# Interface mutations in a nanobody against a bacterial KTSC domain-containing protein

The nanobody covers a mostly helical face of a KTSC domain-containing protein from Bacteria, a surface where aromatic and aliphatic side chains sit among several arginines. Both sequences are numbered sequentially along the chain shown.

Target sequence: MKEIESYKLGKVQVTISETEKENKLLVECFDGEYKSDFMVSKYEYENYRRLMNQRITRAFSGESDGD

Starting nanobody sequence: QVQLQESGGGLVQAGGSLRLSCTTSGLIFKDYIMSWFRQAPGEEREFVGAILVEDGVTDYADSVKGRFTISRDNAKNTFYLQMNSLKTEDTAVYYCAALELGSEGSDDDDIYWGQGTQVTVSS

Predicted structure:
Amino acid sequence: MKEIESYKLGKVQVTISETEKENKLLVECFDGEYKSDFMVSKYEYENYRRLMNQRITRAFSGESDGD
Amino acid sequence: QVQLQESGGGLVQAGGSLRLSCTTSGLIFKDYIMSWFRQAPGEEREFVGAILVEDGVTDYADSVKGRFTISRDNAKNTFYLQMNSLKTEDTAVYYCAALELGSEGSDDDDIYWGQGTQVTVSS
Repeated sequence: MKEIESYKLGKVQVTISETEKENKLLVECFDGEYKSDFMVSKYEYENYRRLMNQRITRAFSGESDGD
Repeated sequence: QVQLQESGGGLVQAGGSLRLSCTTSGLIFKDYIMSWFRQAPGEEREFVGAILVEDGVTDYADSVKGRFTISRDNAKNTFYLQMNSLKTEDTAVYYCAALELGSEGSDDDDIYWGQGTQVTVSS
């Protein structure tokens, strides 16, 4: 897979890569202890960057779901 | 199946306000982004704004920041776009859309579109 972007969100290292699916990107996240990998649509990546990053932050908060 | 329907469009004078509604049904997934797009004749569909439903976090296109606000009904089946200080440049068909989050690697974009509602801003 070809890496297209890498950055930090607080302690979380985020790496975004192309996938075999033209519409999907792989988001790999690691905070030094826990890994979380998931797919996002290119649509989300191109149009919803702030909200995508909020989803990543939420995933590493564990207890921040406000139901 | 997911269905979205916009309403509330119409004719309004520049400087005026209008509130659009997006009524949802069949949304069985918990985590999604609700958004508004618009398209004027001969132009590509343009992002207007979005809300990350679980967190309530919003984002807006620079062209509408401070003038448009996305909100949600307490019943949770309807989202709104409050449009203030309207300009003739805001004339377009407005679409709401739902982007399912957390779905794994389908070939589809996991986005569902409404049919659109016309907003016309006259000078």

On the target, Tyr43, Glu44, Tyr48, Arg50, Leu51, Gln54, Arg55 and Arg58 are helical, and Lys24 lies in a neighboring strand. In the starting design, the binder's Ile33, Ser35, Phe47, Ala50 and Leu99 gather around target Tyr48. Binder Leu52 and Val57 pack further along the helix, near Leu51, Gln54 and Arg55. Acidic binder residues face the basic ones: Asp31, Glu54 and Asp55 pair with target Arg58, Asp59 with Arg50, and Asp110 with Lys24.

All structures and outcomes here are computed: each reported change in binding is a prediction, not a measurement. Each variant is compared with the baseline, the best-scoring design so far.

## Valine 57 to leucine, leucine 101 to lysine, glycine 105 to leucine

This variant changes one CDR2 residue, valine 57 to leucine, and two in CDR3, leucine 101 to lysine and glycine 105 to leucine. It scores above the starting design and becomes the baseline. Val57 packs on target Leu51 and Gln54; Leu57 instead packs on Gln54, Arg55 and Arg58. Leu101 rests on target Arg55, while Lys101 forms a salt bridge with Glu44, though it also sits near the like-charged Arg55. Leu105 finds no lasting contact. Elsewhere, binder Asp31 and Asp55 now pair with Arg55, while the Glu54 and Asp110 salt bridges and the packing of Trp113 on Tyr43 are lost. The new charge pairing at Glu44 probably helps, but the three mutations are not separated.

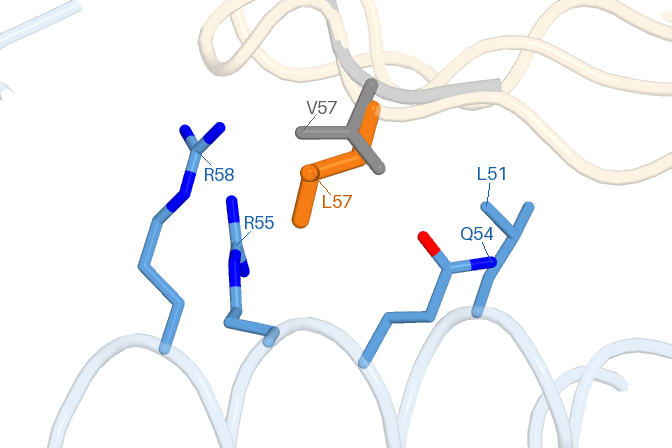
Valine 57 to leucine, with the old binder laid onto the new pose; old side chain gray, new one orange, and target Leu51, Gln54, Arg55 and Arg58 blue. In every panel, a dashed line is a polar contact in that particular model; only those that persist from model to model count as bonds in the text.

## Leucine 57 to isoleucine, glutamate 104 to glutamine, aspartate 110 to serine

Here CDR2 leucine 57 becomes isoleucine, and in CDR3 glutamate 104 becomes glutamine and aspartate 110 becomes serine. The variant is predicted to bind far more weakly, and the baseline stays. In that baseline, Leu57 packs on target Gln54, Arg55 and Arg58, Glu104 forms a salt bridge with Lys21, and Asp110 has no stable partner. The variant's placement is too uncertain for its contacts to be read. Glutamine cannot keep the charge pairing with Lys21, which may contribute, but the mutations arrive together.

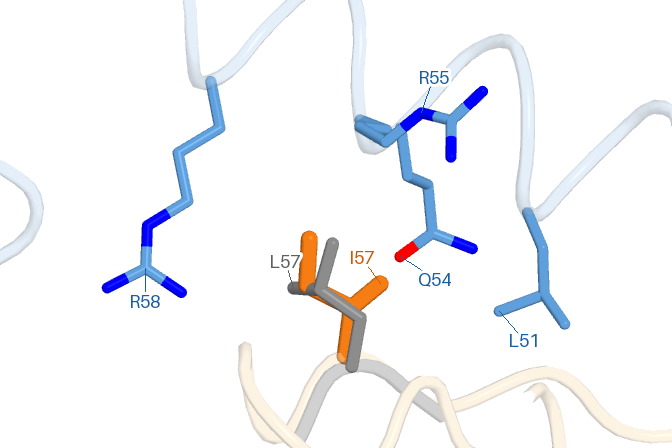
Leucine 57 to isoleucine, shown with target Leu51, Gln54, Arg55 and Arg58.

## Glutamate 54 to arginine, threonine 58 to isoleucine, glutamate 104 to serine

Two CDR2 mutations, glutamate 54 to arginine and threonine 58 to isoleucine, join glutamate 104 to serine in CDR3. The variant comes out ahead in the prediction and is the new baseline. Glu54 has no stable target contact, and Arg54 only brushes target Arg55. Residue 58 keeps its backbone hydrogen bond to Gln54 whichever side chain it carries. Ser104 gives up the salt bridge that Glu104 makes with Lys21. These contacts do not account for the gain; they show only that the Lys21 pairing is dispensable in this combination.

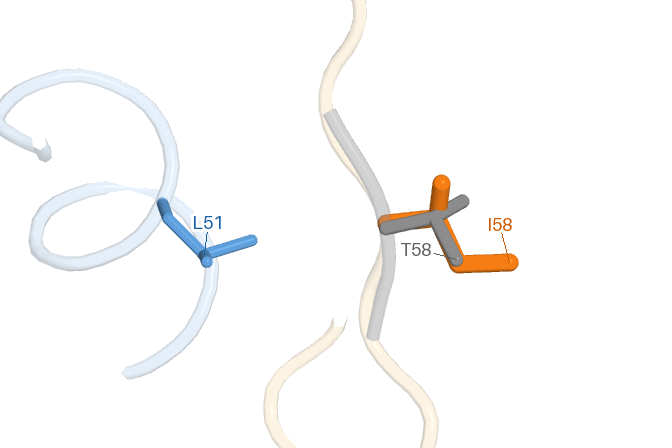
Threonine 58 to isoleucine, shown with target Leu51.

## Aspartate 31 to asparagine, isoleucine 51 to aspartate

Aspartate 31 in CDR1 changes to asparagine, and isoleucine 51 in CDR2 to aspartate. Predicted binding is severely impaired, so neither mutation is carried forward. Asp31 forms a salt bridge with target Arg55, and Ile51 lies at the edge of contact with Leu51. No trustworthy pose emerges for the variant. Asparagine has no charge to offer Arg55, and aspartate places a charge near a greasy leucine; either could plausibly hurt, and the pair cannot be untangled.

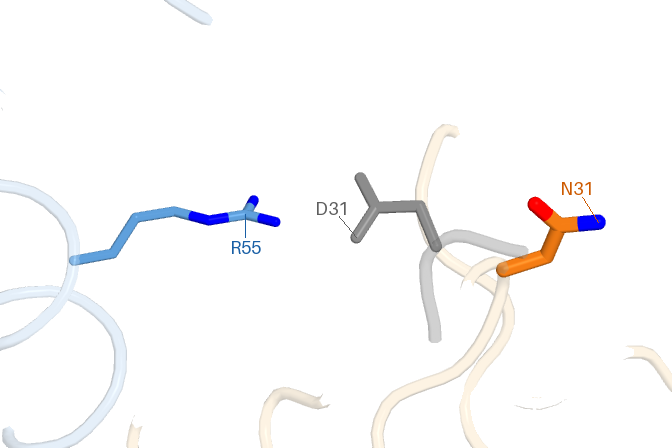
Aspartate 31 to asparagine, with the variant laid onto the earlier design's pose and target Arg55 drawn.

## Isoleucine 51 to leucine, aspartate 59 to tryptophan

Both mutations are in CDR2: isoleucine 51 to leucine, a change of shape, and aspartate 59 to tryptophan, a change of size and charge. The variant scores far below the baseline, which is retained. Asp59 packs on target Arg50 and Leu51 and forms a salt bridge with Arg50. The model is not sure where the altered binder sits. Losing the negative charge opposite Arg50 is a likely contributor, although the change at 51 may matter too.

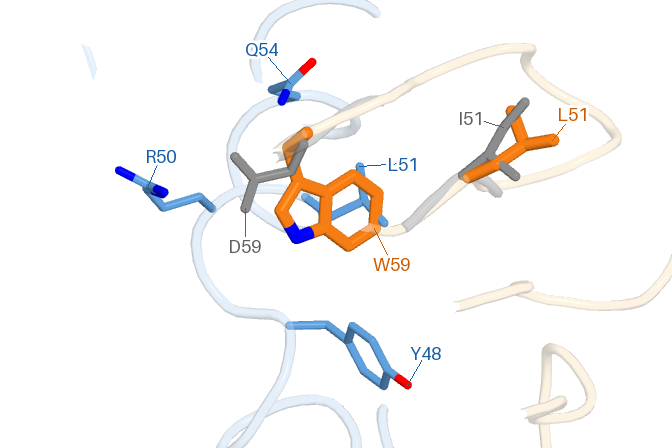
Aspartate 59 to tryptophan and isoleucine 51 to leucine, with the variant laid onto the earlier design's pose and target Tyr48, Arg50, Leu51 and Gln54 drawn.

## Aspartate 107 to glutamine, aspartate 109 to glutamine

Two CDR3 aspartates, 107 and 109, both become glutamine. The result is expected to be a much weaker binder, and the baseline stands. Asp107 lies just within reach of target Asn23 and Lys24, and Gln107 loses even that. Asp109 hydrogen-bonds to Ser41 and packs on Tyr43; Gln109 still packs on Ser41 and Tyr43 but no longer makes the hydrogen bond. That loss may be part of the answer, yet the contacts alone seem too little changed to explain so large a drop.

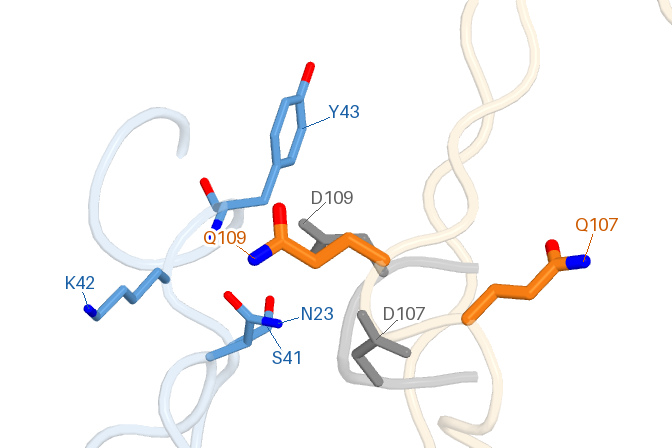
Aspartate 109 to glutamine and aspartate 107 to glutamine, shown with target Asn23, Ser41, Lys42 and Tyr43.

## Aspartate 59 to asparagine, aspartate 108 to phenylalanine, aspartate 109 to glutamate

Aspartate 59 in CDR2 becomes asparagine, while in CDR3 aspartate 108 becomes phenylalanine and aspartate 109 becomes glutamate. The prediction falls far behind the baseline, and all three are dropped. Asp59 holds target Arg50 through a salt bridge, Asp108 lightly grazes Asn23 and Lys24, and Asp109 hydrogen-bonds to Ser41. The modelled complex is unreliable, so the new contacts are unknown. Asparagine is close to aspartate in size but lacks its charge, which fits a role for the Arg50 pairing without proving it.

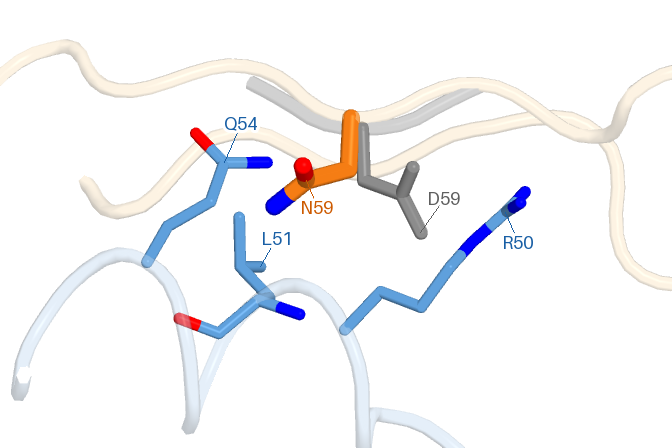
Aspartate 59 to asparagine, with the variant laid onto the earlier design's pose and target Arg50, Leu51 and Gln54 drawn.

## Isoleucine 33 to leucine, alanine 50 to phenylalanine, aspartate 108 to glutamate

This variant combines isoleucine 33 to leucine in CDR1, alanine 50 to phenylalanine in CDR2 and aspartate 108 to glutamate in CDR3. It is predicted to bind far more weakly, leaving the baseline unchanged. Ile33 packs on target Glu44 and Tyr48, and the small Ala50 also packs on Tyr48. With the mutations in place, the binder has no dependable position. Phenylalanine is much larger than alanine and may crowd this packed spot, though its effect is not isolated.

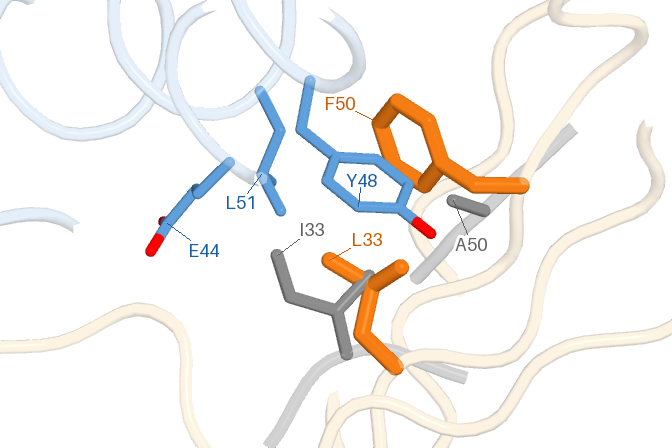
Isoleucine 33 to leucine and alanine 50 to phenylalanine, shown with target Glu44, Tyr48 and Leu51.

## Leucine 52 to alanine, leucine 57 to valine, leucine 99 to glutamate

Three leucines change: 52 to alanine and 57 to valine in CDR2, and 99 to glutamate in CDR3. Predicted binding is greatly impaired, and the leucines remain in the baseline. Leu52 packs on target Leu51 and Arg55, Leu57 on Gln54, Arg55 and Arg58, and Leu99 on Tyr43, Glu44 and Tyr48. The variant yields no pose worth interpreting. Glutamate at 99 would bring a negative charge toward Glu44, and alanine at 52 offers less surface for packing; both are reasonable suspects.

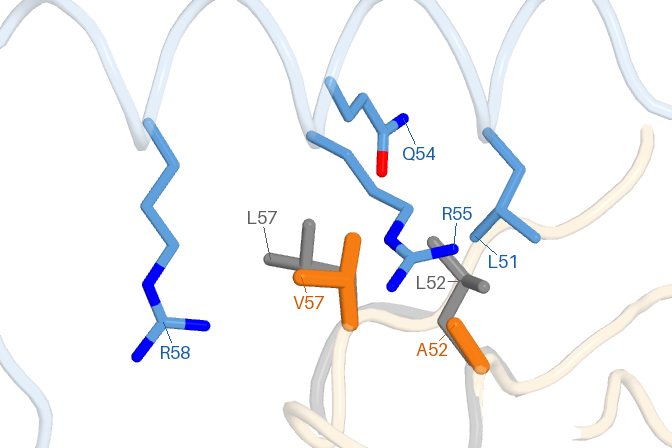
Leucine 57 to valine and leucine 52 to alanine, shown with target Leu51, Gln54, Arg55 and Arg58.

## Leucine 52 to tyrosine, isoleucine 58 to leucine, aspartate 109 to serine

In CDR2, leucine 52 becomes tyrosine and isoleucine 58 becomes leucine; in CDR3, aspartate 109 becomes serine. The variant scores far below the baseline and is set aside. Leu52 packs on target Leu51 and Arg55, Ile58 offers a backbone hydrogen bond to Gln54, and Asp109 hydrogen-bonds to Ser41. How the variant would dock remains unclear. Tyrosine's larger, polar-tipped ring may not suit the space leucine fills, but the other two changes could also contribute.

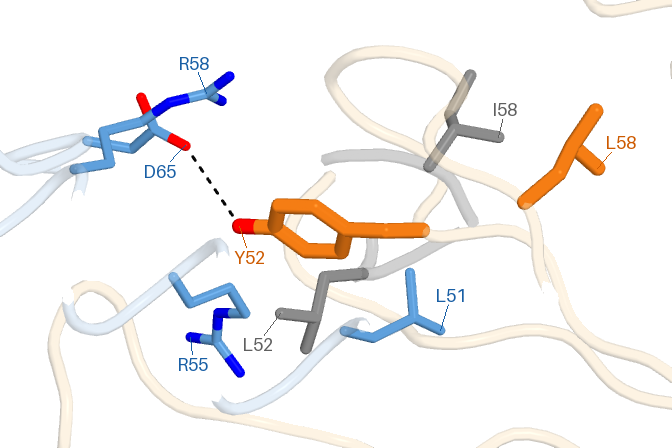
Leucine 52 to tyrosine and isoleucine 58 to leucine, shown with target Leu51, Arg55, Arg58 and Asp65.

## Isoleucine 33 to tyrosine, aspartate 55 to phenylalanine, leucine 99 to isoleucine

One residue changes in each CDR: isoleucine 33 to tyrosine, aspartate 55 to phenylalanine and leucine 99 to isoleucine. The variant comes out far behind in the prediction, so the baseline holds. Ile33 and Leu99 both pack against target Glu44 and Tyr48, while Asp55 forms a salt bridge with Arg55 and a backbone hydrogen bond to Arg58. The computed placement cannot be trusted. Phenylalanine removes the charge facing Arg55, a probable but unisolated cost.

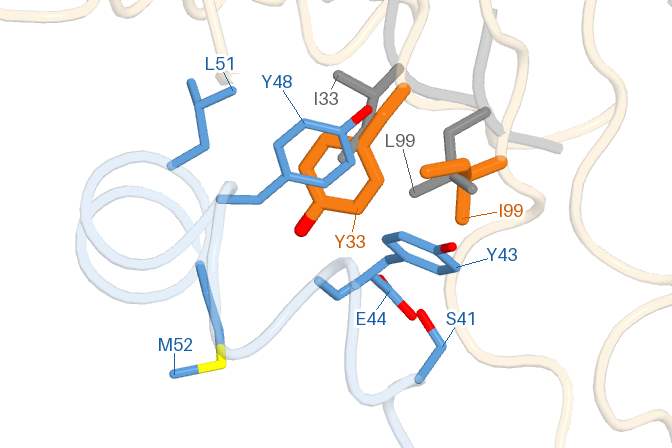
Isoleucine 33 to tyrosine and leucine 99 to isoleucine, shown with target Ser41, Tyr43, Glu44, Tyr48, Leu51 and Met52.

## Leucine 57 to asparagine, isoleucine 58 to arginine, aspartate 107 to asparagine

Neighboring CDR2 residues change, leucine 57 to asparagine and isoleucine 58 to arginine, along with aspartate 107 to asparagine in CDR3. This is expected to be a far weaker binder, and nothing carries over. Leu57 packs on target Gln54, Arg55 and Arg58; Ile58 contributes its backbone hydrogen bond to Gln54; Asp107 makes only marginal contact with Asn23 and Lys24. The variant's own contacts cannot be established. An added positive charge is a doubtful fit for an arginine-rich surface, and asparagine is less greasy than leucine.

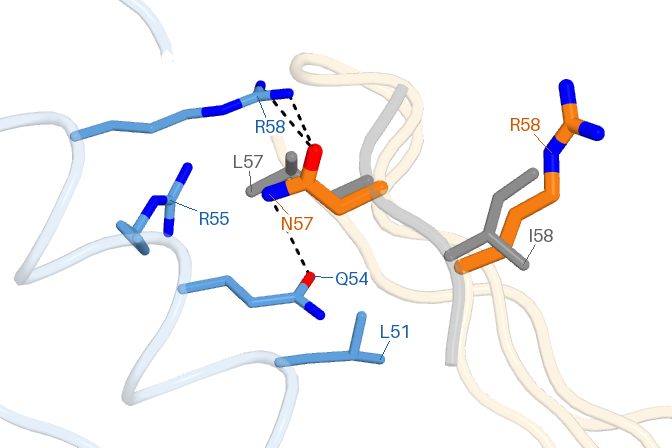
Leucine 57 to asparagine and isoleucine 58 to arginine, shown with target Leu51, Gln54, Arg55 and Arg58.

## Alanine 50 to isoleucine, glycine 56 to tryptophan, leucine 57 to serine

All three mutations lie in CDR2: alanine 50 to isoleucine, glycine 56 to tryptophan and leucine 57 to serine. Predicted binding drops sharply, and the baseline is kept. Ala50 packs on target Tyr48, Gly56 has no settled contact, and Leu57 packs on Gln54, Arg55 and Arg58. The model cannot place this binder with confidence. Serine is smaller and more polar than leucine, so lost packing is one plausible factor; the added bulk at 50 and 56 is another.

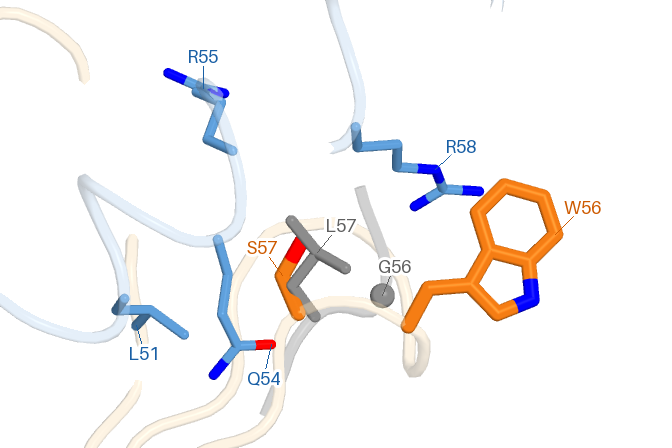
Leucine 57 to serine and glycine 56 to tryptophan, with the variant laid onto the earlier design's pose and target Leu51, Gln54, Arg55 and Arg58 drawn.

## Alanine 50 to phenylalanine, aspartate 55 to tyrosine, aspartate 109 to phenylalanine

Each mutation introduces an aromatic ring: alanine 50 to phenylalanine and aspartate 55 to tyrosine in CDR2, and aspartate 109 to phenylalanine in CDR3. The variant scores far below the baseline, which goes forward unaltered. Ala50 packs on target Tyr48, Asp55 pairs with Arg55, and Asp109 hydrogen-bonds to Ser41 and packs on Tyr43. No firm docking solution is found. Two acidic groups disappear and bulk is added at 50, so several causes are possible.

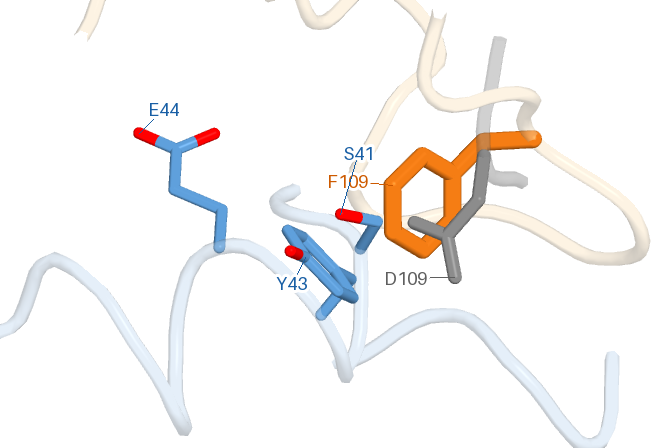
Aspartate 109 to phenylalanine, with the variant laid onto the earlier design's pose and target Ser41, Tyr43 and Glu44 drawn.

## Isoleucine 28 to threonine, isoleucine 111 to leucine

Isoleucine 28 in CDR1 becomes threonine, and isoleucine 111 in CDR3 becomes leucine. The variant is predicted to bind more tightly and replaces the baseline. Residue 28 has no steady target contact before or after. Residue 111 packs on target Tyr43 in both forms, as expected from two greasy side chains of equal size. Elsewhere, binder Asp108 gains a salt bridge with Lys21. That pairing of opposite charges may help, but which mutation brings it about is unclear.

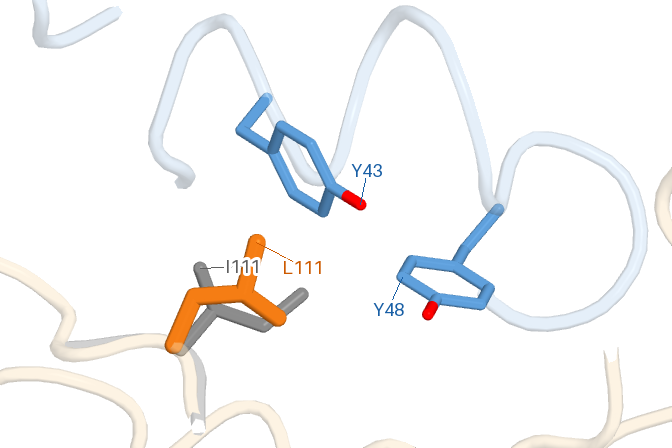
Isoleucine 111 to leucine, shown with target Tyr43 and Tyr48.

## Leucine 99 to phenylalanine, aspartate 109 to phenylalanine

Two CDR3 residues, leucine 99 and aspartate 109, both become phenylalanine. The variant scores below the baseline, though not drastically, and is not adopted. Phe99 keeps the packing of Leu99 on target Tyr43, Glu44 and Tyr48. Phe109 packs on Ser41 and Tyr43 but gives up Asp109's hydrogen bond to Ser41. Other contacts fade too: Leu52 with Leu51, the Ser104 backbone with Lys24, and Leu105 with Glu20. The extra ring contact apparently does not repay these losses.

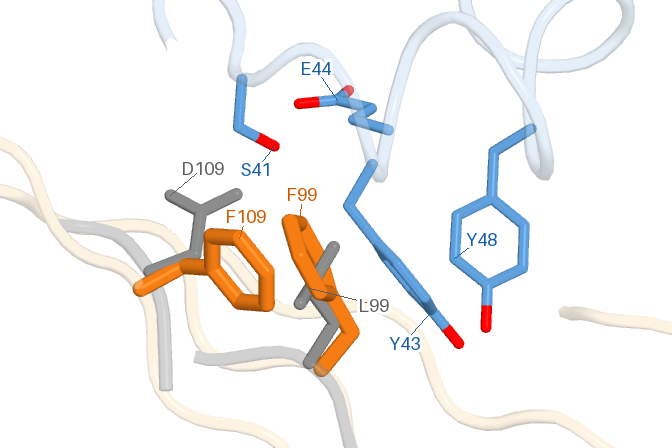
Leucine 99 to phenylalanine and aspartate 109 to phenylalanine, shown with target Ser41, Tyr43, Glu44 and Tyr48.

## Isoleucine 51 to serine, leucine 57 to glutamate, aspartate 59 to glutamate

CDR2 takes three mutations: isoleucine 51 to serine, leucine 57 to glutamate and aspartate 59 to glutamate. Binding is predicted to be far weaker, and the baseline remains. Ile51 sits at the margin of target Leu51, Leu57 packs on Gln54, Arg55 and Arg58, and Asp59 pairs with Arg50. The variant's pose is left unresolved. Glutamate preserves the charge at 59, so charge alone does not guarantee a good outcome; its extra length, or the loss of greasy side chains at 51 and 57, may matter.

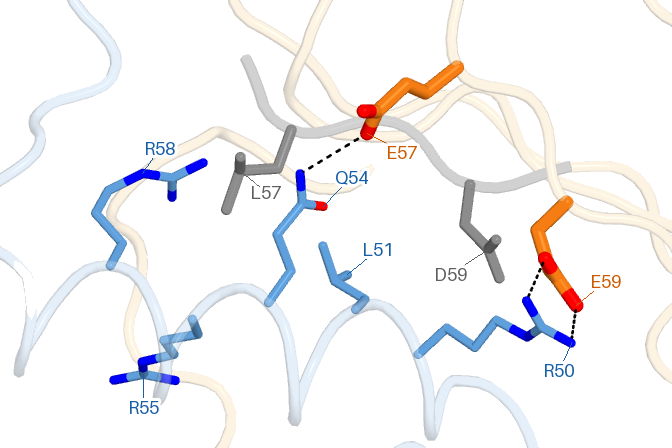
Aspartate 59 to glutamate and leucine 57 to glutamate, shown with target Arg50, Leu51, Gln54, Arg55 and Arg58.

## Isoleucine 51 to methionine, aspartate 55 to glycine, leucine 57 to methionine

Again in CDR2, isoleucine 51 and leucine 57 become methionine, and aspartate 55 becomes glycine. The variant falls far behind the baseline in the prediction and is discarded. Asp55 forms a salt bridge with target Arg55 and a backbone hydrogen bond to Arg58, while Leu57 packs on Gln54, Arg55 and Arg58. The altered complex gives no clear picture. Both methionines remain greasy, so the charge lost at 55 is a natural suspect, but not a demonstrated one.

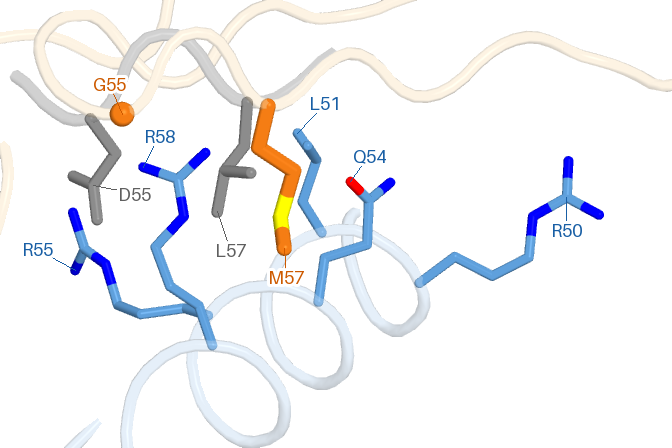
Leucine 57 to methionine and aspartate 55 to glycine, with the variant laid onto the earlier design's pose and target Arg50, Leu51, Gln54, Arg55 and Arg58 drawn.

## The best-scoring design

The overall best is the design that adds threonine 28 and leucine 111. Relative to the start it also carries Arg54, Leu57, Ile58, Lys101, Ser104 and Leu105, and it scores far above that start. Its modelled interface is confident.

Final nanobody sequence: QVQLQESGGGLVQAGGSLRLSCTTSGLTFKDYIMSWFRQAPGEEREFVGAILVRDGLIDYADSVKGRFTISRDNAKNTFYLQMNSLKTEDTAVYYCAALEKGSSLSDDDDLYWGQGTQVTVSS

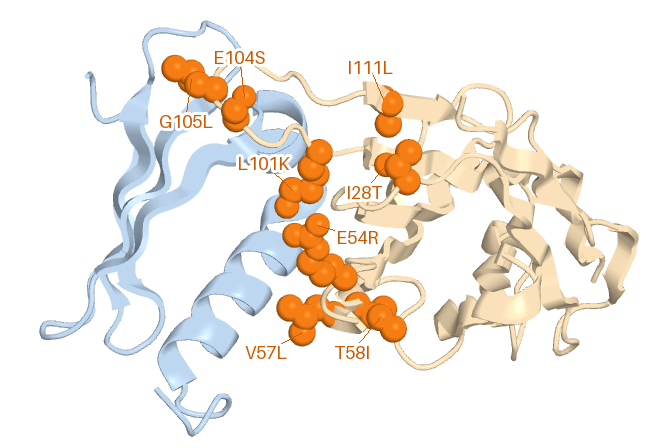
The whole final complex, with the target pale blue, the binder pale orange, and the side chains that differ from the start as orange spheres.

## What this target wants from a binder

The predictions favor a greasy center flanked by acidic side chains. Around target Tyr43, Glu44 and Tyr48, the binder's Ile33, Ala50, Leu99 and Leu111 supply the packing. Position 50 seems to want a small residue, since every variant with a larger one there scores far lower, always alongside other changes. At 99, phenylalanine keeps the contacts but brings no predicted gain in its pairing with Phe109.

Along the helix, Leu52 and Leu57 cover Leu51, Gln54, Arg55 and Arg58. Leucine is the favored residue at 57: isoleucine, valine, methionine, asparagine, serine and glutamate all appear in much weaker-scoring variants. Since some of these are also greasy, greasiness alone is not a sufficient guide, and none was tried by itself.

Aspartates suit the basic residues: Asp31 and Asp55 for Arg55, Asp59 for Arg50, and Asp108 for Lys21. Replacing any of them accompanies a large predicted loss, even when glutamate keeps the charge at 59 or 108. Asp109, which hydrogen-bonds to Ser41, is also best left alone. Lys101 shows the reverse pairing, a positive charge for target Glu44.

Positions 28, 54 and 104 look more tolerant, as each changes within a better-scoring variant while making little or no lasting contact afterward. The predictions advise against removing acids that face arginines, adding bulk beside Tyr48, or trading Leu57 for a close relative. Because mutations were always combined, these remain well-supported suspicions rather than isolated effects.